The target was the ribosomal silencing factor RsfS from Clostridia.

Target sequence: MESNQNLAEEIGRLIDSKKGDDIVILDLRGISSVADYFVIASGNSDRQVVAIADHVEDELAKHGIYSKYKDGMKTGRWVVIDYHDILVHIFHKEERDYYNLERLWNDAKKIVLTVDSKGSIHYN

Starting nanobody sequence, numbered sequentially along the chain: QVQLVESGGGLVRTGGSLRLSCAASGSVNSDYLFKWYRQAPGLQREWIATIYDPRIQSYASSVEGRFTGSRENEETVYLYLNNLEPEDTAVYYCEVVNLRAPRSYWGQGTQVTVSS

Structure prediction before any mutation:
Amino acid sequence: MESNQNLAEEIGRLIDSKKGDDIVILDLRGISSVADYFVIASGNSDRQVVAIADHVEDELAKHGIYSKYKDGMKTGRWVVIDYHDILVHIFHKEERDYYNLERLWNDAKKIVLTVDSKGSIHYN
Amino acid sequence: QVQLVESGGGLVRTGGSLRLSCAASGSVNSDYLFKWYRQAPGLQREWIATIYDPRIQSYASSVEGRFTGSRENEETVYLYLNNLEPEDTAVYYCEVVNLRAPRSYWGQGTQVTVSS
């Protein structure tokens, strides 16, 4: 339980280190069978989205944590990285507004991440 | 490969009701969600509803309270259109979206015409 939330938060830190925007963790436990958590973030360009996705995978691999698969890299408009119970969604800003996953799961517990200059997470 | 077929459109009087259906073929399961759009002549396509399961749905303000979606099973969704007005006249489209691999598929649409 706690370890999956900790992993979702670490993913949020990695996204922030590559200047990903609007980082949100949705706790879907007991709400949806698709995953325990969504980690949702935005990039300002197709290239930044791809860079964020690669960074997340590369850094987690250093700690022996491997994704099941990753898709969407060719377009850089919507990338999904599947960590089994955690789905990482990295959107170009336009696609994030179009799909609006946060609106769909409006009743889910939402954690909005802010990472300070020391790398510590602050919740809003 | 997912194929979608919308049906249930037709001609109805103001205040009437219709049930649209969207049937998916292929490997559509609980990793997918369904979206409904409509496009009136000369206008841009407008999102109107997203349906994941009976409890998890979202609606545009223009249709909230009048339109209700349901997911009959993994492969079929309905959209119940109530209290229809002439402004609801449009081709209604279904999109299915894969939440694990960012792919979506579209149907060909079904015409809804609301007469005064």

All structures and effects on binding described here were computed, not measured.

The first variant, Ser104Gly, changed a CDR3 serine that only grazed the target's Tyr99. It underperformed the starting design badly in silico and could not be placed reliably on the target. With so little contact to lose, the likelier cost was that glycine made the loop too flexible.

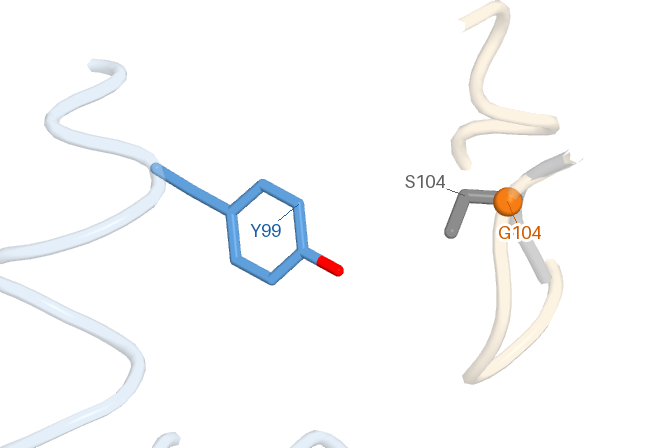
Ser104Gly laid onto the parent's pose near target Tyr99, with the old side chain gray, the new one orange and target residues blue. Only one of the repeated predictions is pictured each time, with dashes for its possible hydrogen bonds; the text counts only contacts that most of the models share.

Asp31Ser removed a charge from CDR1, where the aspartate brushed the target's Val34. The modelled interaction was essentially unchanged, and the starting design remained the parent. Serine made the same marginal contact, suggesting that the carboxylate contributed little.

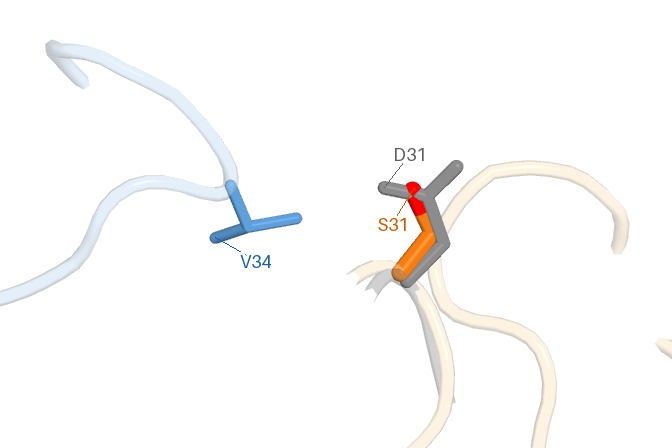
Asp31Ser beside target Val34.

Pro102Tyr replaced a CDR3 proline nestled against the target's Asp71, Trp78 and Val80. The predicted loss was large. No dependable binding mode emerged, probably because tyrosine was too bulky for this spot on the target's strands and lacked proline's restraint on the backbone.

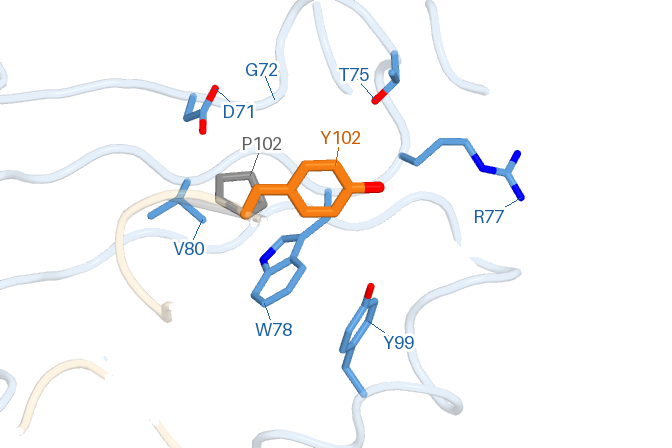
Pro102Tyr among target residues including Asp71, Trp78 and Val80.

In CDR1, Lys35Arg altered a lysine that hydrogen-bonded to the backbone of the target's Tyr98. The modelled interaction got weaker, and the mutation was set aside. Although the charge was preserved, the complex was too uncertain for its contacts to explain the result.

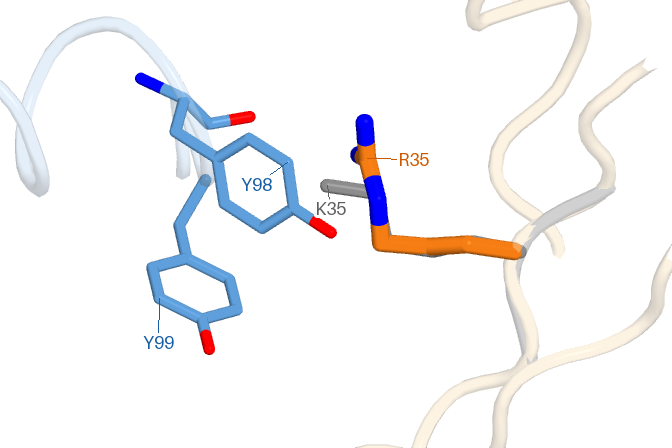
Lys35Arg laid onto the parent's pose beside target Tyr98 and Tyr99.

Ser104Pro returned to the CDR3 serine at the edge of the target's Tyr99. This variant far outperformed the starting design in silico and became the parent. Proline touched Tyr99 just as lightly, while the binder's Tyr52 lost its hydrogen bond to target Ser32 and its Ile56 lost contact with target Ile31. Contacts therefore did not explain the gain. Since glycine had done the opposite, proline plausibly held CDR3 in a shape suited to the target.

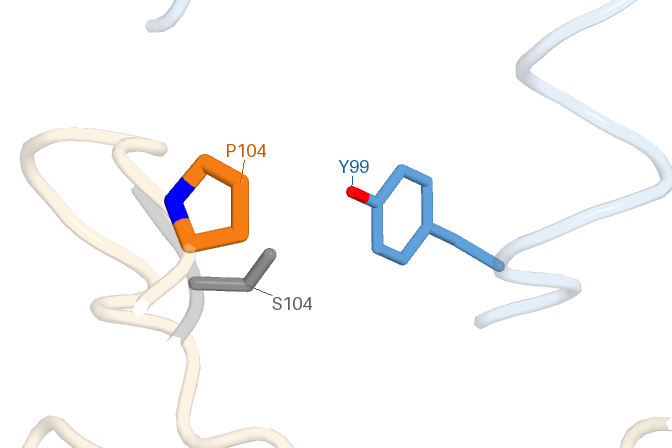
Ser104Pro next to target Tyr99.

Leu33Val shortened a CDR1 side chain that just reached the target's Leu101 and Leu104. The result was a predicted loss, so leucine stayed. Valine actually rested more fully against Leu104, leaving no obvious explanation at the interface; its branching near the backbone may have suited CDR1 less well.

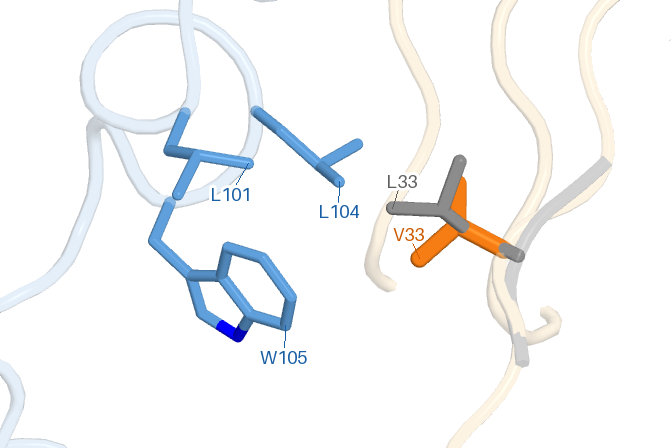
Leu33Val with target Leu101, Leu104 and Trp105.

Arg100Ser changed a CDR3 arginine that hydrogen-bonded to the target backbone at Val34 and His84, lay against Asp82 and Leu87, and formed a salt bridge with Asp82. The modelled interaction became much weaker, with no trustworthy arrangement of the two proteins. A short, neutral serine presumably could neither span those backbone groups nor balance the aspartate's charge.

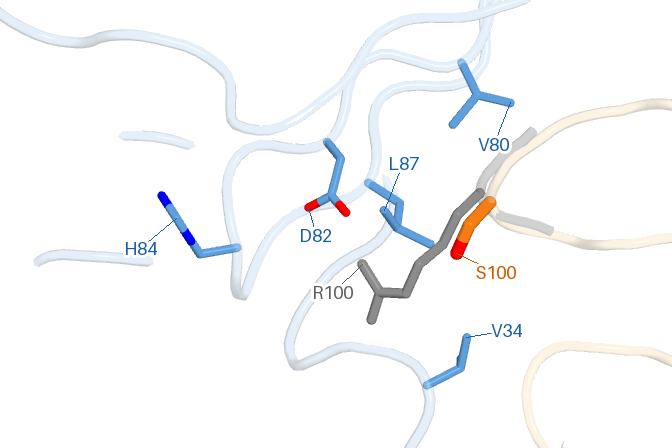
Arg100Ser with target Val34, Val80, Asp82, His84 and Leu87.

Pro102Gly removed the CDR3 ring that sat against the target's Asp71, Trp78 and Val80. The variant underperformed the parent in silico. Glycine kept only faint contact with Trp78 and Val80, and the return of the hydrogen bond from binder Tyr52 to target Ser32 did not compensate. Both lost nonpolar surface and a looser loop could have contributed.

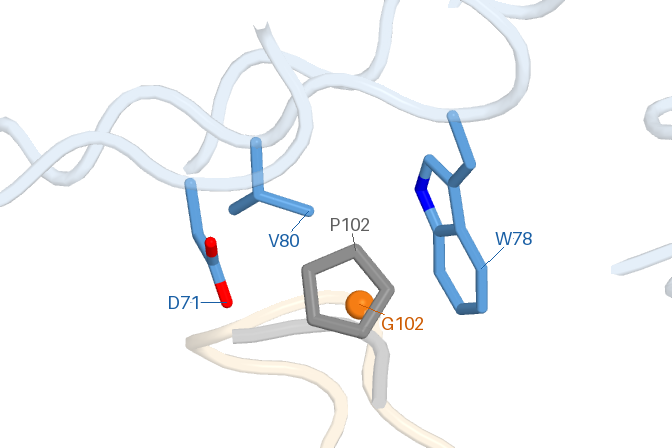
Pro102Gly facing target Asp71, Trp78 and Val80.

In CDR2, Thr50Arg replaced a threonine that leaned on the target's Leu104. A large predicted loss followed, and the nanobody no longer settled into a credible position. A long, charged side chain was probably hard to accommodate where a small one had met a leucine.

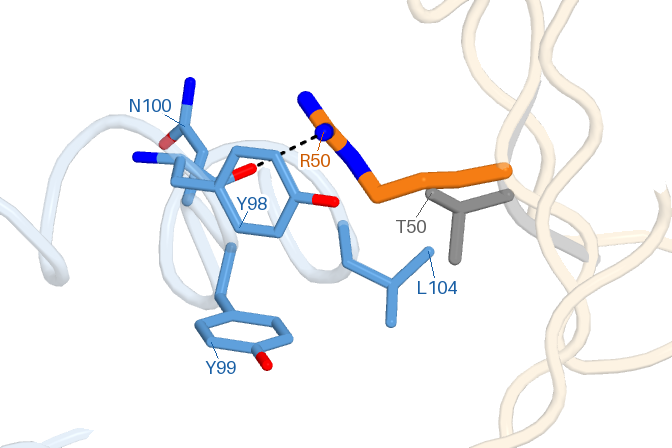
Thr50Arg near target Tyr98, Tyr99, Asn100 and Leu104.

Arg100Ile put a hydrophobic residue in place of the CDR3 arginine that engaged the target's Asp82, Leu87 and the backbone of Val34 and His84. In silico, it fell far below the parent. Isoleucine retained contact with Leu87, and binder Ile56 regained target Ile31, but the salt bridge and hydrogen bonds were gone. Nonpolar contact apparently could not replace them.

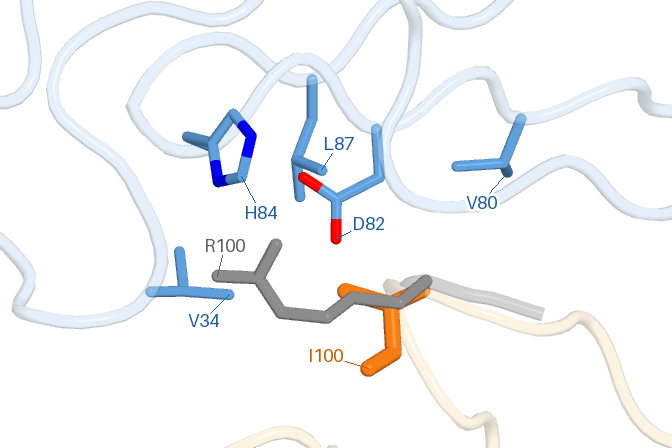
Arg100Ile with target Val34, Val80, Asp82, His84 and Leu87.

Lys35Arg was next made in the Pro104 parent, where the CDR1 lysine only skimmed the target's Tyr98 and Tyr99. The modelled interaction got much stronger, and this variant became the parent. Arginine hydrogen-bonded to the backbone of both tyrosines and lay against Tyr99, as the binder's Glu95 now did too. Its broad guanidinium group is well suited to bridging neighbouring carbonyls. The same mutation had been a predicted loss with serine at binder position 104, so its value depended on Pro104, which perhaps arranged the interface so that arginine could reach those partners.

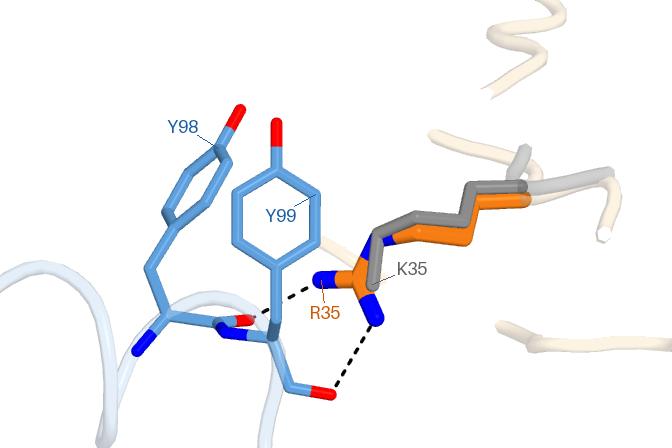
Lys35Arg beside target Tyr98 and Tyr99.

Ser58Met lengthened a CDR2 residue lying against the target's Arg103 and Leu104. It came out about level in silico and was not kept. Methionine held both contacts and reached target Asn100, but binder Trp47 lost its packing against target Arg103, as did binder Glu95 against target Tyr99. These changes may have cancelled out.

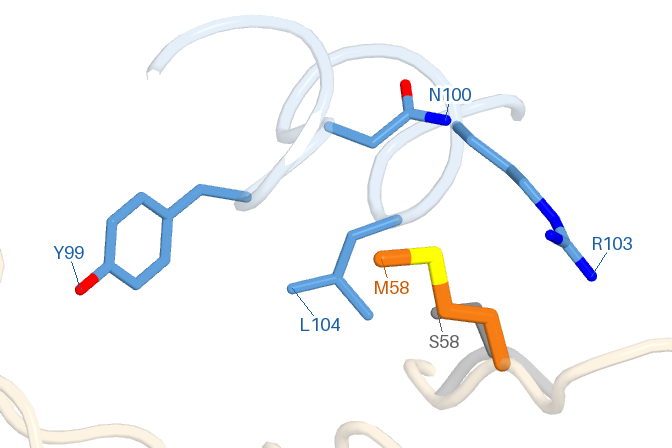
Ser58Met with target Tyr99, Asn100, Arg103 and Leu104.

Arg100Ile was then made in the parent carrying Arg35, where Arg100 still met the target's Asp82, Leu87 and the backbone of Val34 and His84. It brought a predicted loss, though a smaller one than before. Isoleucine now lay against target Tyr69; binder Ile56 picked up target Ile31, while binder Glu95 lost its packing with target Tyr99. The missing polar network was again the likely cause, perhaps cushioned by Arg35.

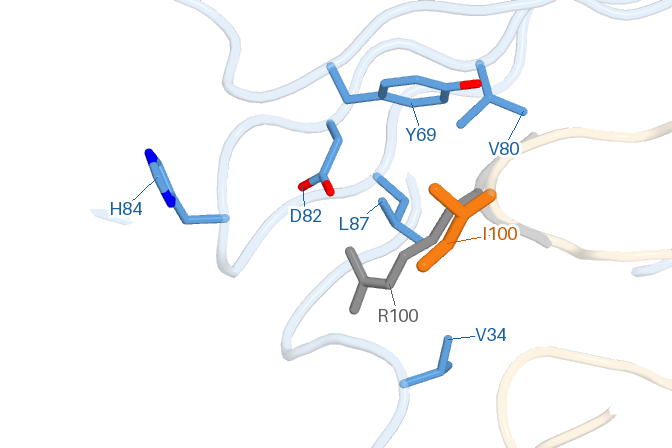
Arg100Ile among target residues including Val34, Tyr69, Asp82 and His84.

Pro102Ala exchanged the CDR3 proline contacting the target's Asp71, Trp78 and Val80 for a residue with just a methyl group. The modelled interaction weakened. Alanine still met Trp78 and Val80, but neither it nor the binder's Ala101 lay against Asp71. Binder Leu99 gained target Val34, and binder Glu95 lost its packing with target Tyr99. Being small and nonpolar seemed insufficient without the ring to shape the loop.

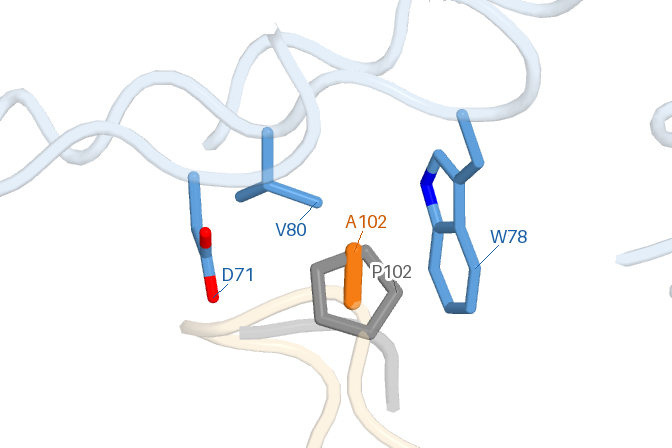
Pro102Ala facing target Asp71, Trp78 and Val80.

Ile56Val trimmed a CDR2 side chain resting on the target's Leu104 and Trp105. There was no appreciable predicted change, and the parent was retained. Valine preserved both contacts, so the extra carbon appeared dispensable.

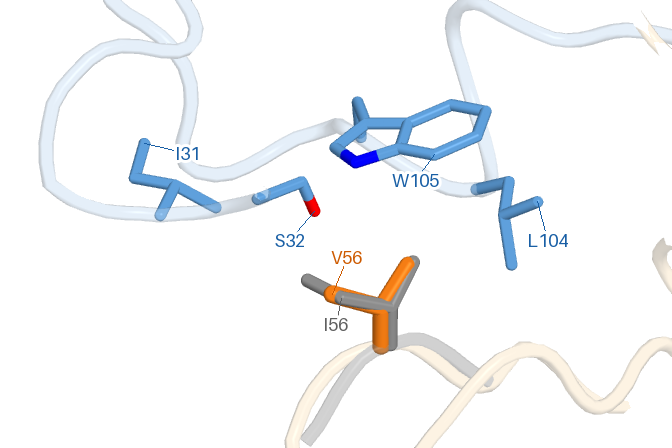
Ile56Val with target Ile31, Ser32, Leu104 and Trp105.

Pro102Trp placed an indole where the CDR3 proline met the target's Asp71, Trp78 and Val80. The variant underperformed by a wide margin in silico. Of those partners, tryptophan kept only Trp78; binder Leu99 again gained target Val34, and binder Glu95 lost its packing with target Tyr99. Both aromatics at this position cost more than glycine or alanine, suggesting that excess bulk added to the penalty for losing proline.

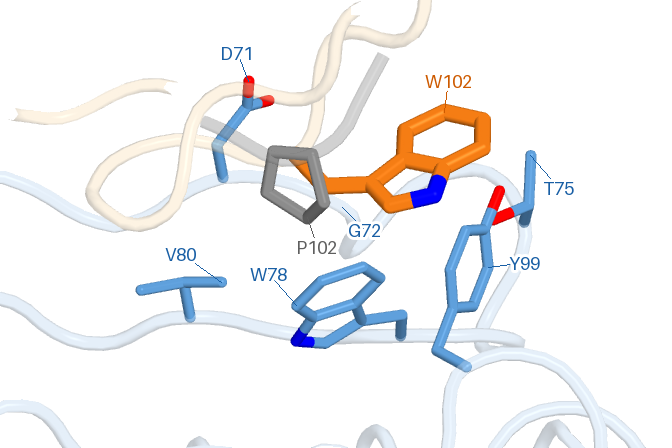
Pro102Trp among target residues including Asp71, Trp78, Val80 and Tyr99.

The best design overall carried Ser104Pro and Lys35Arg. It far outperformed the starting nanobody in silico, and its interface was predicted with confidence.

Final sequence: QVQLVESGGGLVRTGGSLRLSCAASGSVNSDYLFRWYRQAPGLQREWIATIYDPRIQSYASSVEGRFTGSRENEETVYLYLNNLEPEDTAVYYCEVVNLRAPRPYWGQGTQVTVSS

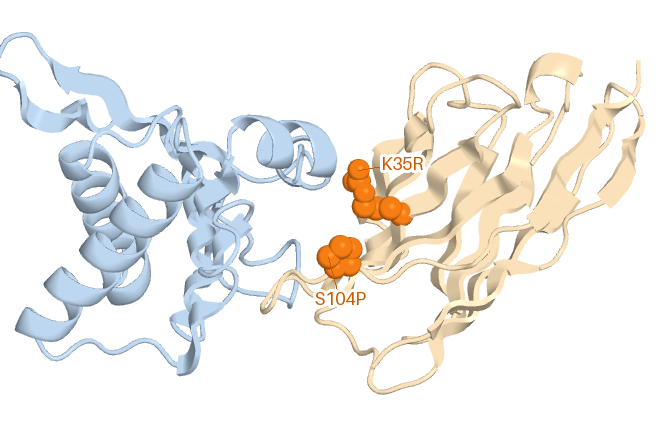
The final complex, with the target pale blue, the binder pale orange and the Lys35Arg and Ser104Pro side chains as orange spheres.

Against RsfS, the predictions favored a restrained CDR3 together with well-placed arginines. In the binder, that meant a compact proline at 102 against the target's Asp71, Trp78 and Val80, and another at 104, probably for loop shape. Arginine was preferred at 100, pairing with target Asp82 and nearby backbone, and at 35, engaging the backbone of target Tyr98 and Tyr99, though the latter helped only alongside Pro104.

Around these, the binder's Thr50, Tyr52, Ile56, Val97 and Leu99 covered a largely hydrophobic surface formed by the target's Trp78, Tyr99, Leu101, Leu104 and Trp105. Binder Tyr37 and Glu95 hydrogen-bonded to target Tyr98 and Tyr99 respectively, and binder Arg103 formed a salt bridge with target Asp71, although none of these three binder residues was mutated. Binder positions 31, 56 and 58 tolerated the substitutions tried, without benefit. The predictions disfavored glycine at 102 or 104, alanine and especially aromatics at 102, serine or isoleucine at 100, arginine in place of the small Thr50, and valine in place of Leu33.